User: The target is an Actinomycetes protein annotated as acetyl-CoA carboxylase, biotin carboxylase subunit/minimal PKS acyl carrier protein, possibly just one domain of it.

Target sequence: MRFTIDDLMQLLVSKVGLPSDMRTQDPGKTFGDLGLDSLAFLQLQSELQEAYGFELPDDRPLAFSVGDMTAAINERLSRDEEPAA

Starting antibody Fv: VH: EVQLVESGGGLVQPGGSLRLSCAASGFTFSRYDMNWVRQAPGKGLEWVGFIRAKILDDTTEYSTSVKGRFTISRDNSKNTLYLQMNSLRAEDTAVYYCARRGSYHALRFWGQGTLVTVSS VL: DIQMTQSPSSLSASVGDRVTITCRASSSIKYLHWYQQKPGKAPKLLIYDASSLQSGVPSRFSGSGSGTDYTLTISSLQPEDFATYYCQQYSSSSITFGQGTKLEIK

Modelled complex:
């Protein structure tokens, strides 16, 4: 996994406002379980758009799990190794 | 294909300074953490430090052996990683490799290395 | 600082032998990786996250372990496996290598 849960925690702490003591290694924890709100989710989307050129699904932003977030980022990173269609 | 090419090695006197470069190609450079690893002649591998991807603000971490003397930087517009080495000592003599981070902070891709010799 | 100690420091073995190299951490670590290095070459990643085989690496290489104790196994040694092997840990934003194990083929 090129982008780990530890990397996501660092991103959330440094850019999105996650308190350091709310860090987790549990892929089942949701954005809402971390105590983050819709404004924090918009900040995350802005960071992902800037760095990777994509956005997470936003139909239920606080239910998006740590595992889902890392999987989405890793899927985008895997495209760096694919030829253009 | 991923390619990493180090340059800038050479002979330098103790107390001197040297800057190494690593030219990267074949991937989106700004998205990956980059590492410096060194190997003294006939010795094992020693991690020097890393610099985070742009999304993590290019933040750096260093081994205790070089902290305060070495500075890692990157220029994402030039796809180039740098190592600024100051206050060089004889024990800094080594081949210096750049490496791109892979899964779980493994070092997936490596350059060929560049030799730094610190000697009077 | 976490220290990584490899055992043995060197060994000689015959083609076809099963070889086991161990790596012990001074305290619990998050991730453990294995590298092969041949003379005059950069290291090559073999195993990441204790047991995952890197693509292009022969299946005779395997890894296991958790916590502080990790092993690399070569199930049937080949002449091209002459090399030095390193473990690498990651924890708390720092990386440490083991001191290396030199494998000589008889």
């Amino acid at each position: 996994m090129r982008f780990t849960i530890d990397d996501l925690m660092q991103l959330l702490v440094s850019k999105v406002g996650l308190p350091s003591d709310m860090r987790t290694q549990d892929p089942g924890k949701t954005f809402g379980d971390l105590g983050l709100d819709s404004l924090a989710f918009l900040q995350l989307q802005s960071e992902l758009q800037e760095a990777y050129g994509f956005e997470l699904p936003d139909d239920r932003p606080l239910a998006f799990s740590v595992g889902d977030m890392t999987a989405a980022i890793n899927e985008r990173l895997s495209r760096d190794e694919e030829p253009a269609a | 294909e991923v390619q990493l090419v180090e340059s800038g090695g050479g002979l330098v006197q103790p107390g001197g300074s040297l800057r190494l470069s690593c030219a990267a190609s074949g991937f989106t450079f700004s998205r990956y953490d980059m590492n410096w690893v060194r190997q003294a002649p006939g010795k094992g591998l020693e991690w020097v430090g890393f610099i985070r991807a742009k999304i993590l603000d290019d933040t750096t971490e260093y081994s205790t052996s070089v902290k305060g003397r070495f500075t890692i930087s990157r220029d994402n517009s030039k796809n180039t990683l740098y190592l600024q080495m100051n206050s060089l000592r004889a024990e800094d003599t080594a081949v210096y490799y750049c490496a791109r981070r892979g899964s779980y902070h493994a070092l997936r891709f490596w350059g060929q290395g560049t030799l730094v010799t610190v000697s009077s | 600082d976490i220290q990584m100690t490899q055992s043995p420091s060197s060994l000689s073995a015959s083609v076809g032998d099963r070889v086991t190299i161990t790596c012990r951490a001074s305290s619990s670590i998050k991730y453990l990786h294995w590298y092969q290095q041949k003379p005059g070459k950069a290291p090559k990643l073999l195993i990441y996250d204790a047991s995952s085989l890197q693509s292009g690496v022969p299946s005779r290489f395997s890894g296991s372990g958790s916590g502080t104790d990790y092993t690399l196994t070569i199930s049937s040694l080949q002449p091209e496996d002459f090399a030095t092997y390193y473990c690498q840990q990651y924890s708390s934003s720092s990386i440490t290598f083991g001191q290396g194990t030199k494998l000589e083929i008889k």

How does this design sit on the target?

Model: All structures and binding effects here are computed, with no experimental measurement behind them. Numbering runs sequentially along each chain, and antibody residues are marked heavy or light.

The heavy chain makes most of the contact. CDR-H1 meets the target's Y52, L77 and D80, CDR-H2 lies against helical residues around L11 and A51, and CDR-H3 holds the N-terminal loop. Light K30 forms a salt bridge with target D6. Each step edits the working design, the best one so far.

User: Does heavy R to Y at position 101, with G to E at position 102, sacrifice binding strength?

Model: Yes, predicted strength falls sharply. In CDR-H3, heavy R101 forms a salt bridge with target D7 and hydrogen-bonds to the R2 backbone, while heavy G102 only grazes R2. The variant cannot be placed reliably. Losing the charge pair or the glycine's flexibility could be responsible.

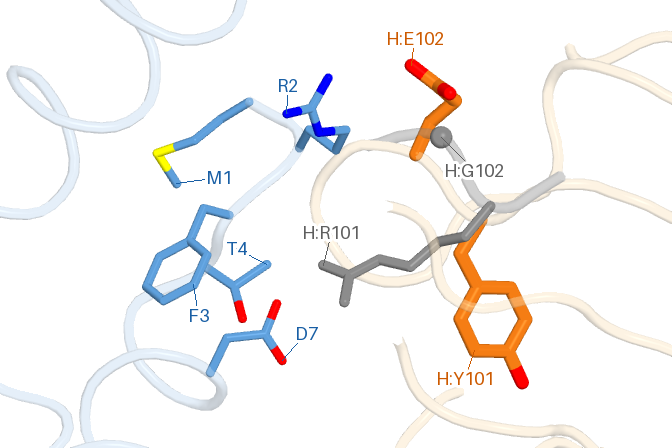
Heavy R to Y at position 101 and G to E at position 102 near target R2 and D7, with old side chains gray, new ones orange and target residues blue. These views use one predicted model apiece and draw its polar contacts as dashes; some don't hold up in repeat predictions, and the text doesn't count them.

User: Is heavy L to V at position 56, with D to N at position 57, tolerated without loss of affinity?

Model: No, much of the predicted affinity is lost, and the pose becomes uncertain. In CDR-H2, heavy L56 rests on target Q10 and L11, and heavy D57 pairs with K15. Valine is shorter and asparagine is uncharged, so both contacts may suffer.

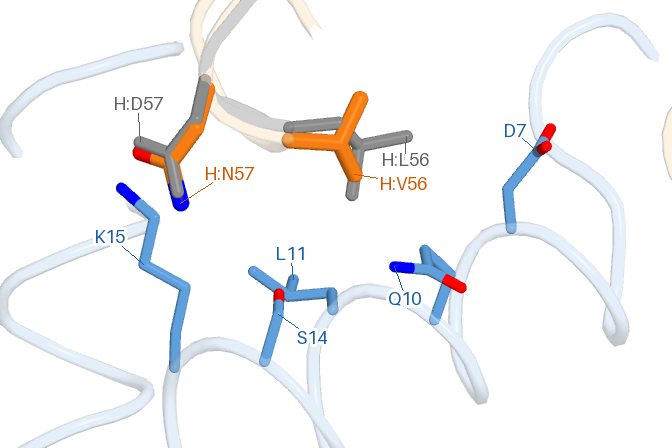
Heavy L to V at position 56 and D to N at position 57, overlaid on the earlier pose near target Q10, L11 and K15.

User: Should heavy R to Y at position 100, with S to Q at position 103, keep, gain or lose binding?

Model: It is predicted to lose binding. Heavy R100 forms a salt bridge with target E81, though it also sits near the like-charged R2. Heavy S103 touches M1 and hydrogen-bonds to its backbone. No dependable pose emerges. The missing salt bridge is a plausible cause, but the edits cannot be separated.

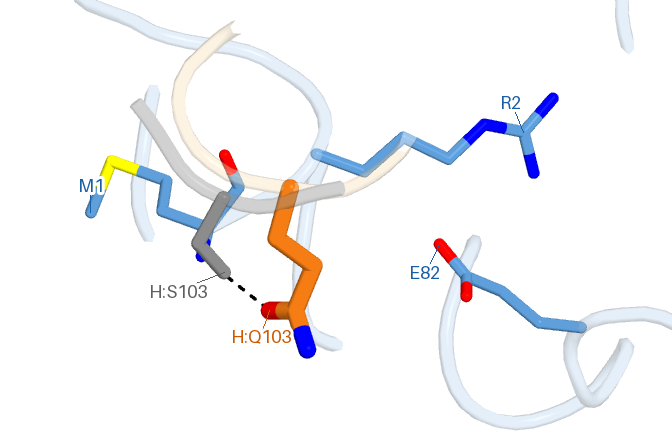
Heavy S to Q at position 103 beside target M1 and R2.

User: Verdict on heavy I to K at position 55, with S to R at position 103?

Model: Strongly detrimental in the prediction, with no settled pose. Heavy I55 nestles against target L11, A51 and Y52, a hydrophobic patch where a charge would probably be costly to bury. Arginine at heavy 103 could also be repelled by target R2.

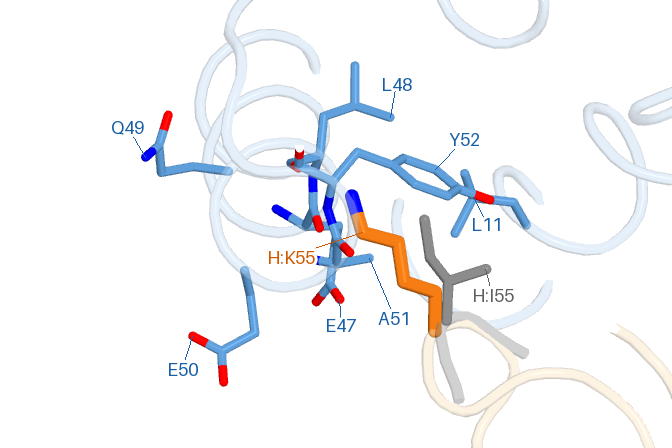
Heavy I to K at position 55, overlaid on the earlier pose near target L11, A51 and Y52.

User: Is heavy Y to V at position 32, with S to E at position 103, enhancing, neutral or detrimental?

Model: Enhancing, as modelled. Heavy Y32 in CDR-H1 lies on target L77 and hydrogen-bonds to D80, whereas valine makes no lasting contact. Heavy E103 keeps serine's hold on M1, and its charge may suit the neighboring R2.

Elsewhere, heavy H105 gains a hydrogen bond to target D7, light Y90 gains one to D6, and light K30 reaches Q25. Heavy R31 lets go of A51 and L77 and escapes the like-charged R76. This suggests a resettled interface, for which neither edit alone can be credited. Both enter the working design.

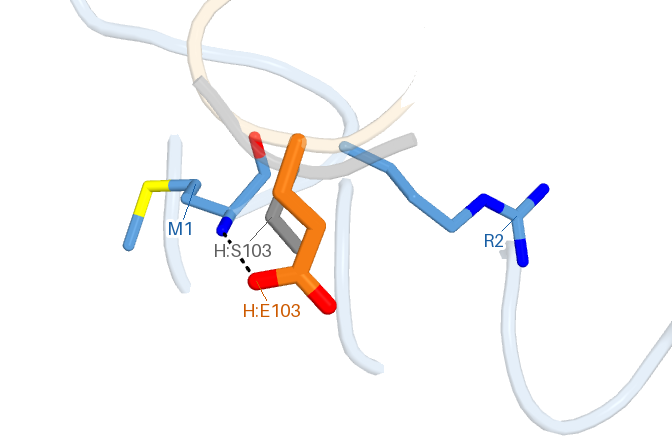
Heavy S to E at position 103 beside target M1 and R2.

User: Does heavy I to T at position 55 sacrifice binding strength?

Model: Yes, the predicted loss is large. Isoleucine now contacts target L48 as well as L11, A51 and Y52, while the threonine variant finds no reliable pose. Threonine is also branched, but smaller and polar, so it probably fills this greasy patch poorly.

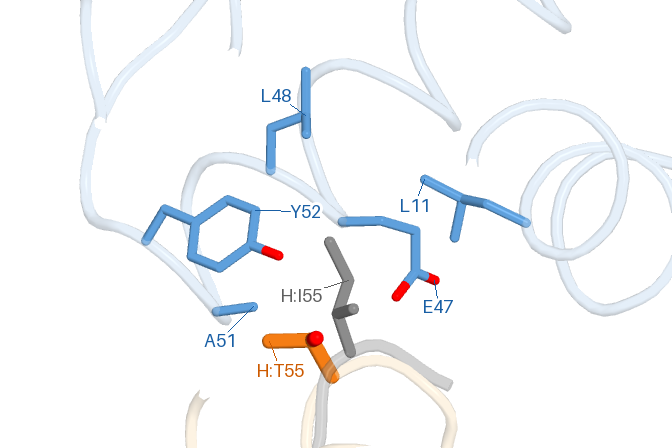
Heavy I to T at position 55, overlaid on the earlier pose near target L11, L48, A51 and Y52.

User: Is light S to E at position 92 tolerated without loss of affinity?

Model: Yes, predicted affinity is about unchanged. Light S92 in CDR-L3 hydrogen-bonds to target D6, and glutamate makes no steady contact, so that bond seems dispensable. The working design keeps serine.

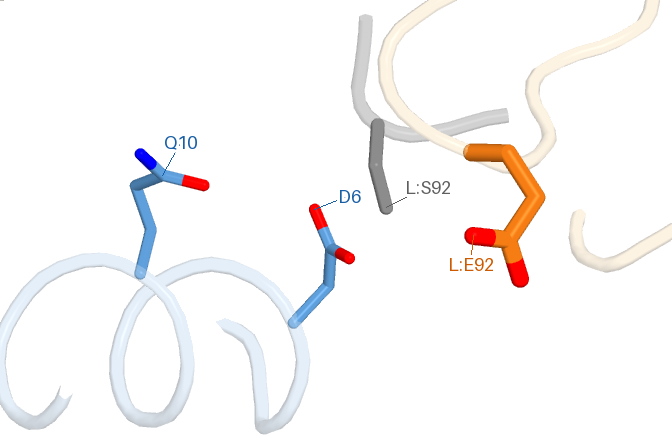
Light S to E at position 92 near target D6 and Q10.

User: Is heavy L to P at position 56 expected to keep, gain or lose binding?

Model: It is likely to lose a great deal, and its pose is unresolved. Proline cannot match leucine's reach toward target Q10 and L11, and its ring may distort the loop beside heavy I55.

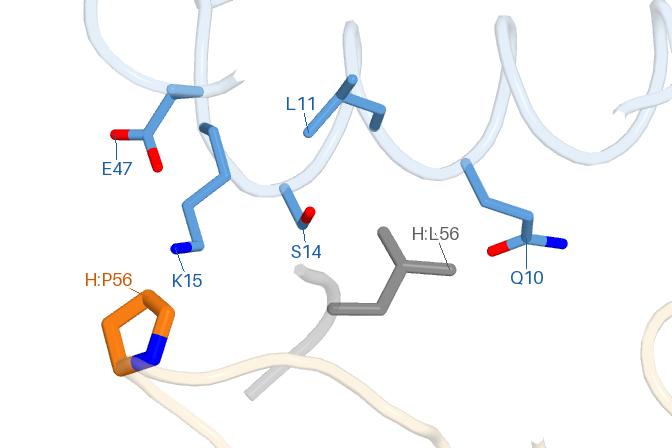
Heavy L to P at position 56, overlaid on the earlier pose near target Q10 and L11.

User: Verdict on heavy R to D at position 31, with E to K at position 103?

Model: Predicted to be severely detrimental, with no trustworthy placement. Heavy R31 leans on target Y52 and pairs with D80, while heavy E103 holds M1. The reversals would put an acid near D80 and a base near R2, so either could introduce repulsion.

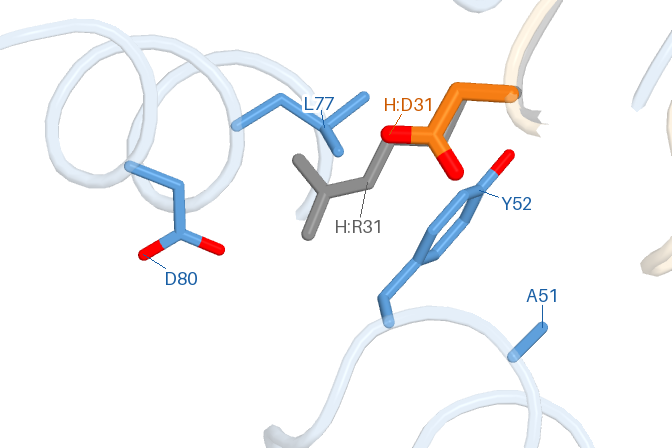
Heavy R to D at position 31, overlaid on the earlier pose near target Y52 and D80.

User: How would you classify heavy R to G at position 31, with D to N at position 57?

Model: Highly detrimental to computed affinity, and the pose is again uncertain. Glycine has no side chain to offer target Y52 or D80, and asparagine cannot form the salt bridge with K15. Either loss could matter.

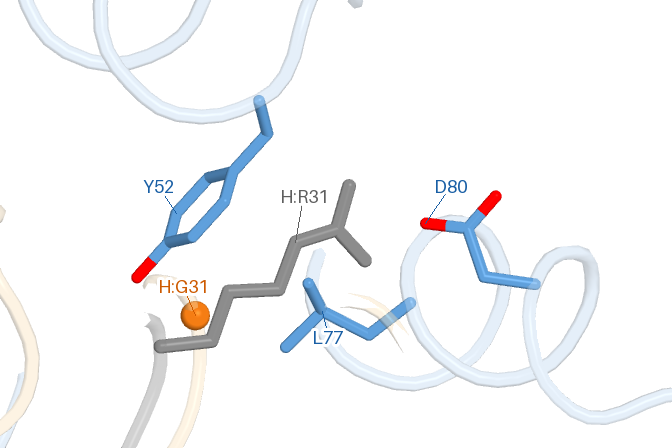
Heavy R to G at position 31 near target Y52, L77 and D80.

User: Does heavy I to Y at position 55 sacrifice binding strength?

Model: Yes, predicted binding is far weaker, with no convincing pose. Tyrosine may be too bulky for the space among target L11, L48, A51 and Y52. Taken with threonine, this suggests the site selects for shape as well as hydrophobicity.

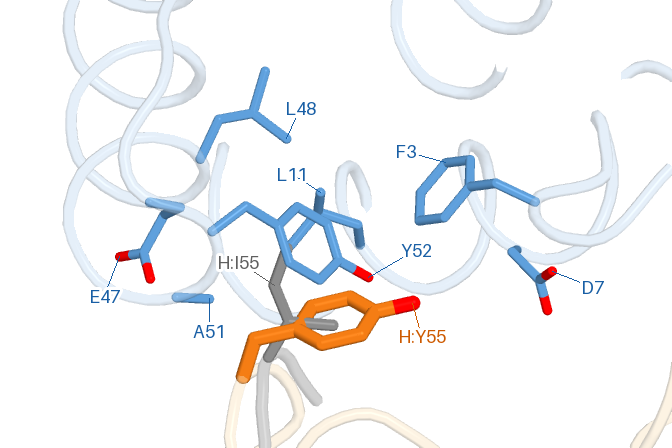
Heavy I to Y at position 55, overlaid on the earlier pose near target L11, L48, A51 and Y52.

User: Is heavy L to E at position 56 tolerated?

Model: No, modelled affinity drops steeply and no clear pose remains. Glutamate would bring a charge to where leucine covers target Q10 and L11. The variants here all fit a preference for a nonpolar side chain with leucine's reach.

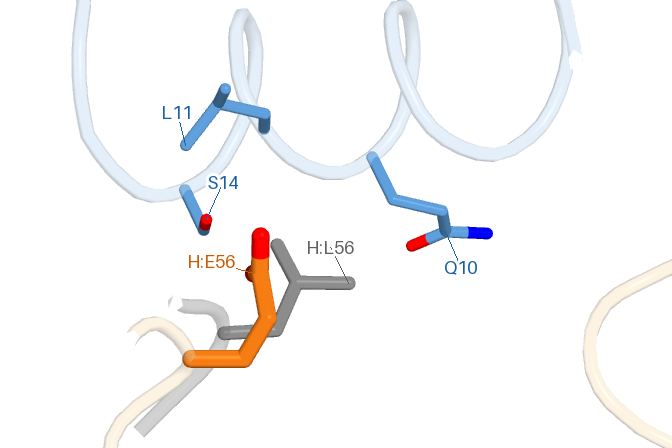
Heavy L to E at position 56, overlaid on the earlier pose near target Q10, L11 and S14.

User: Should heavy R to A at position 101 keep, gain or lose binding?

Model: A large loss is predicted, and the variant cannot be positioned with confidence. Alanine can supply neither the salt bridge to target D7 nor the hydrogen bond to the R2 backbone, and it presumably offers nothing in exchange.

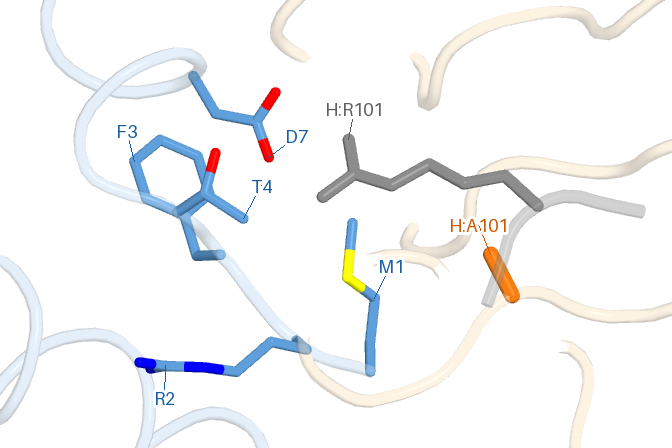
Heavy R to A at position 101 near target R2 and D7.

User: Verdict on light S to G at position 92?

Model: Beneficial in the prediction. Serine's hydrogen bond to target D6 gives way to one between the glycine backbone and Q10. Since glutamate also drops the D6 bond without any gain, the benefit may come from glycine letting the backbone approach Q10. The working design takes this edit.

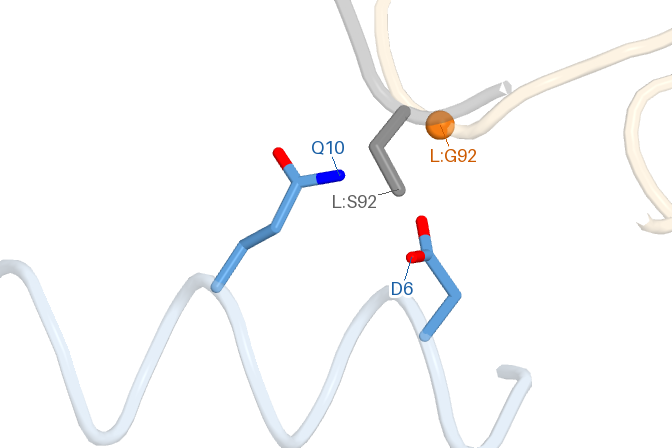
Light S to G at position 92 near target D6 and Q10.

User: Is heavy T to I at position 28, with R to E at position 101, enhancing, neutral or detrimental?

Model: Enhancing, by prediction. Heavy T28 in CDR-H1 has no stable contact by this stage, and isoleucine just brushes target D80. Heavy E101 gives up arginine's bonds to D7 and R2 and forms no steady replacement, but heavy E103 gains a hydrogen bond to the R2 backbone. Heavy D33 is no longer close to the like-charged D7, while light K30 loses Q25 and light Y90 loses D6.

These contacts do not readily explain the gain, especially given the alanine result. Arginine is evidently replaceable in this setting, but neither edit is isolated. Both are carried forward.

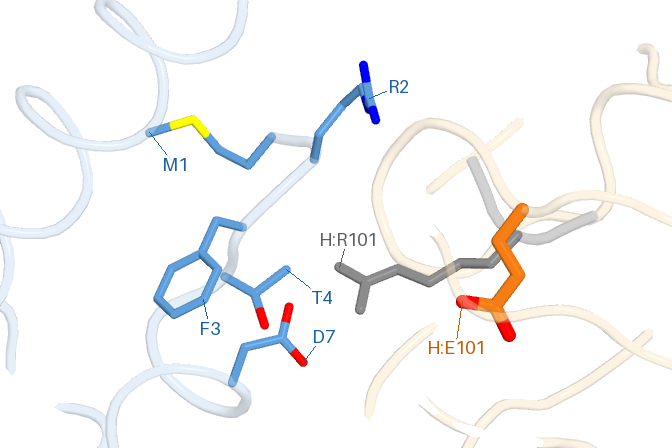
Heavy R to E at position 101 near target R2 and D7.

User: Does heavy R to H at position 31 sacrifice binding strength?

Model: No, predicted strength improves. Histidine keeps the packing on target Y52 and D80, trades the D80 salt bridge for a hydrogen bond, and bonds to the backbone of A51 instead of Y52. Heavy I28 now settles on D80, heavy K54 on A51 and heavy I55 on E47, although heavy E103 loses its bond to R2. The compact ring may let the loops sit closer while still donating hydrogen bonds, which aspartate and glycine side chains cannot. It joins the working design.

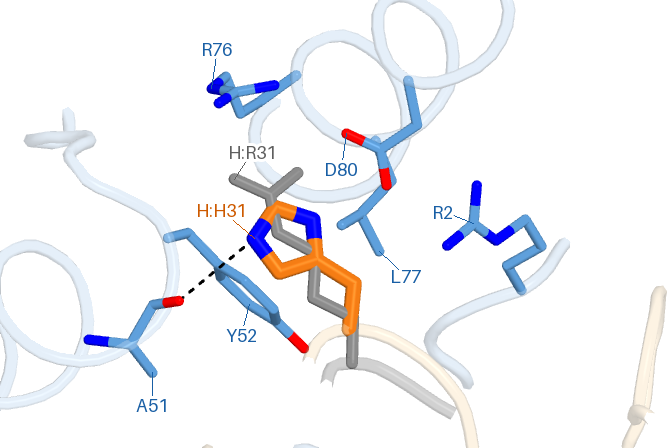
Heavy R to H at position 31 near target A51, Y52 and D80.

User: Is heavy V to E at position 32 tolerated without loss of affinity?

Model: No, predicted affinity falls. Valine only skims target R2. Glutamate forms a salt bridge with it but also approaches the like-charged E81, and heavy I55 loses contact with F3. Those costs seem to outweigh the new pair, so valine stays.

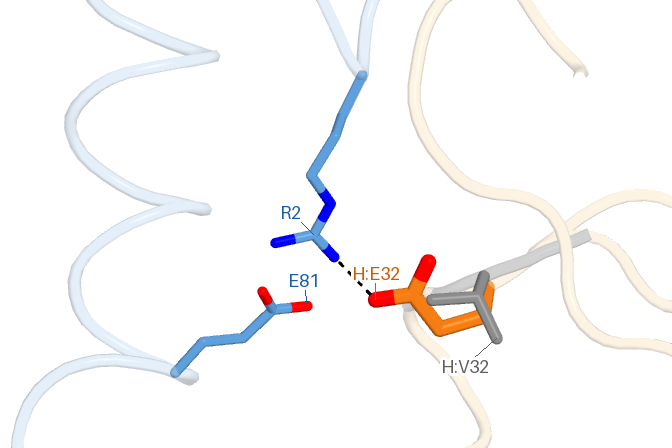
Heavy V to E at position 32 near target R2 and E81.

User: Which design is best overall?

Model: It is the one with heavy I28, H31, V32, E101 and E103 and light G92. It has a confidently modelled interface and is predicted to bind far better than the start.

Final sequence: VH: EVQLVESGGGLVQPGGSLRLSCAASGFIFSHVDMNWVRQAPGKGLEWVGFIRAKILDDTTEYSTSVKGRFTISRDNSKNTLYLQMNSLRAEDTAVYYCAREGEYHALRFWGQGTLVTVSS VL: DIQMTQSPSSLSASVGDRVTITCRASSSIKYLHWYQQKPGKAPKLLIYDASSLQSGVPSRFSGSGSGTDYTLTISSLQPEDFATYYCQQYSGSSITFGQGTKLEIK

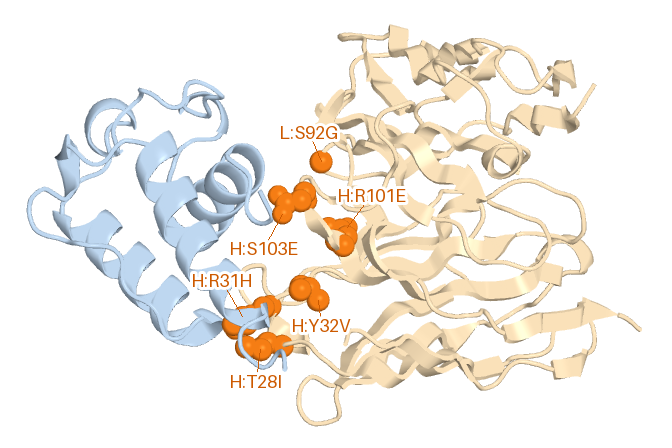
The whole final complex, with the target pale blue, the binder pale orange and side chains that differ from the start as orange spheres.

User: What does this target want from a binder?

Model: The predictions favor a closely fitted aliphatic core, with heavy I55 among target F3, L11, L48, A51 and Y52, and heavy L56 on Q10 and L11. They also favor a compact hydrogen-bonding ring at heavy 31, facing Y52 and D80, and glycine at light 92.

Around that core, heavy E103 and Y104 hold M1, and heavy H105 bonds to D7. Salt bridges join heavy D57 to K15, heavy R100 to E81 and light K30 to D6, though none is tested alone.

The predictions disfavor polar, bulky or proline replacements in the core, alanine at heavy 101, and an acid at heavy 32, where a new salt bridge comes with a like-charged neighbor.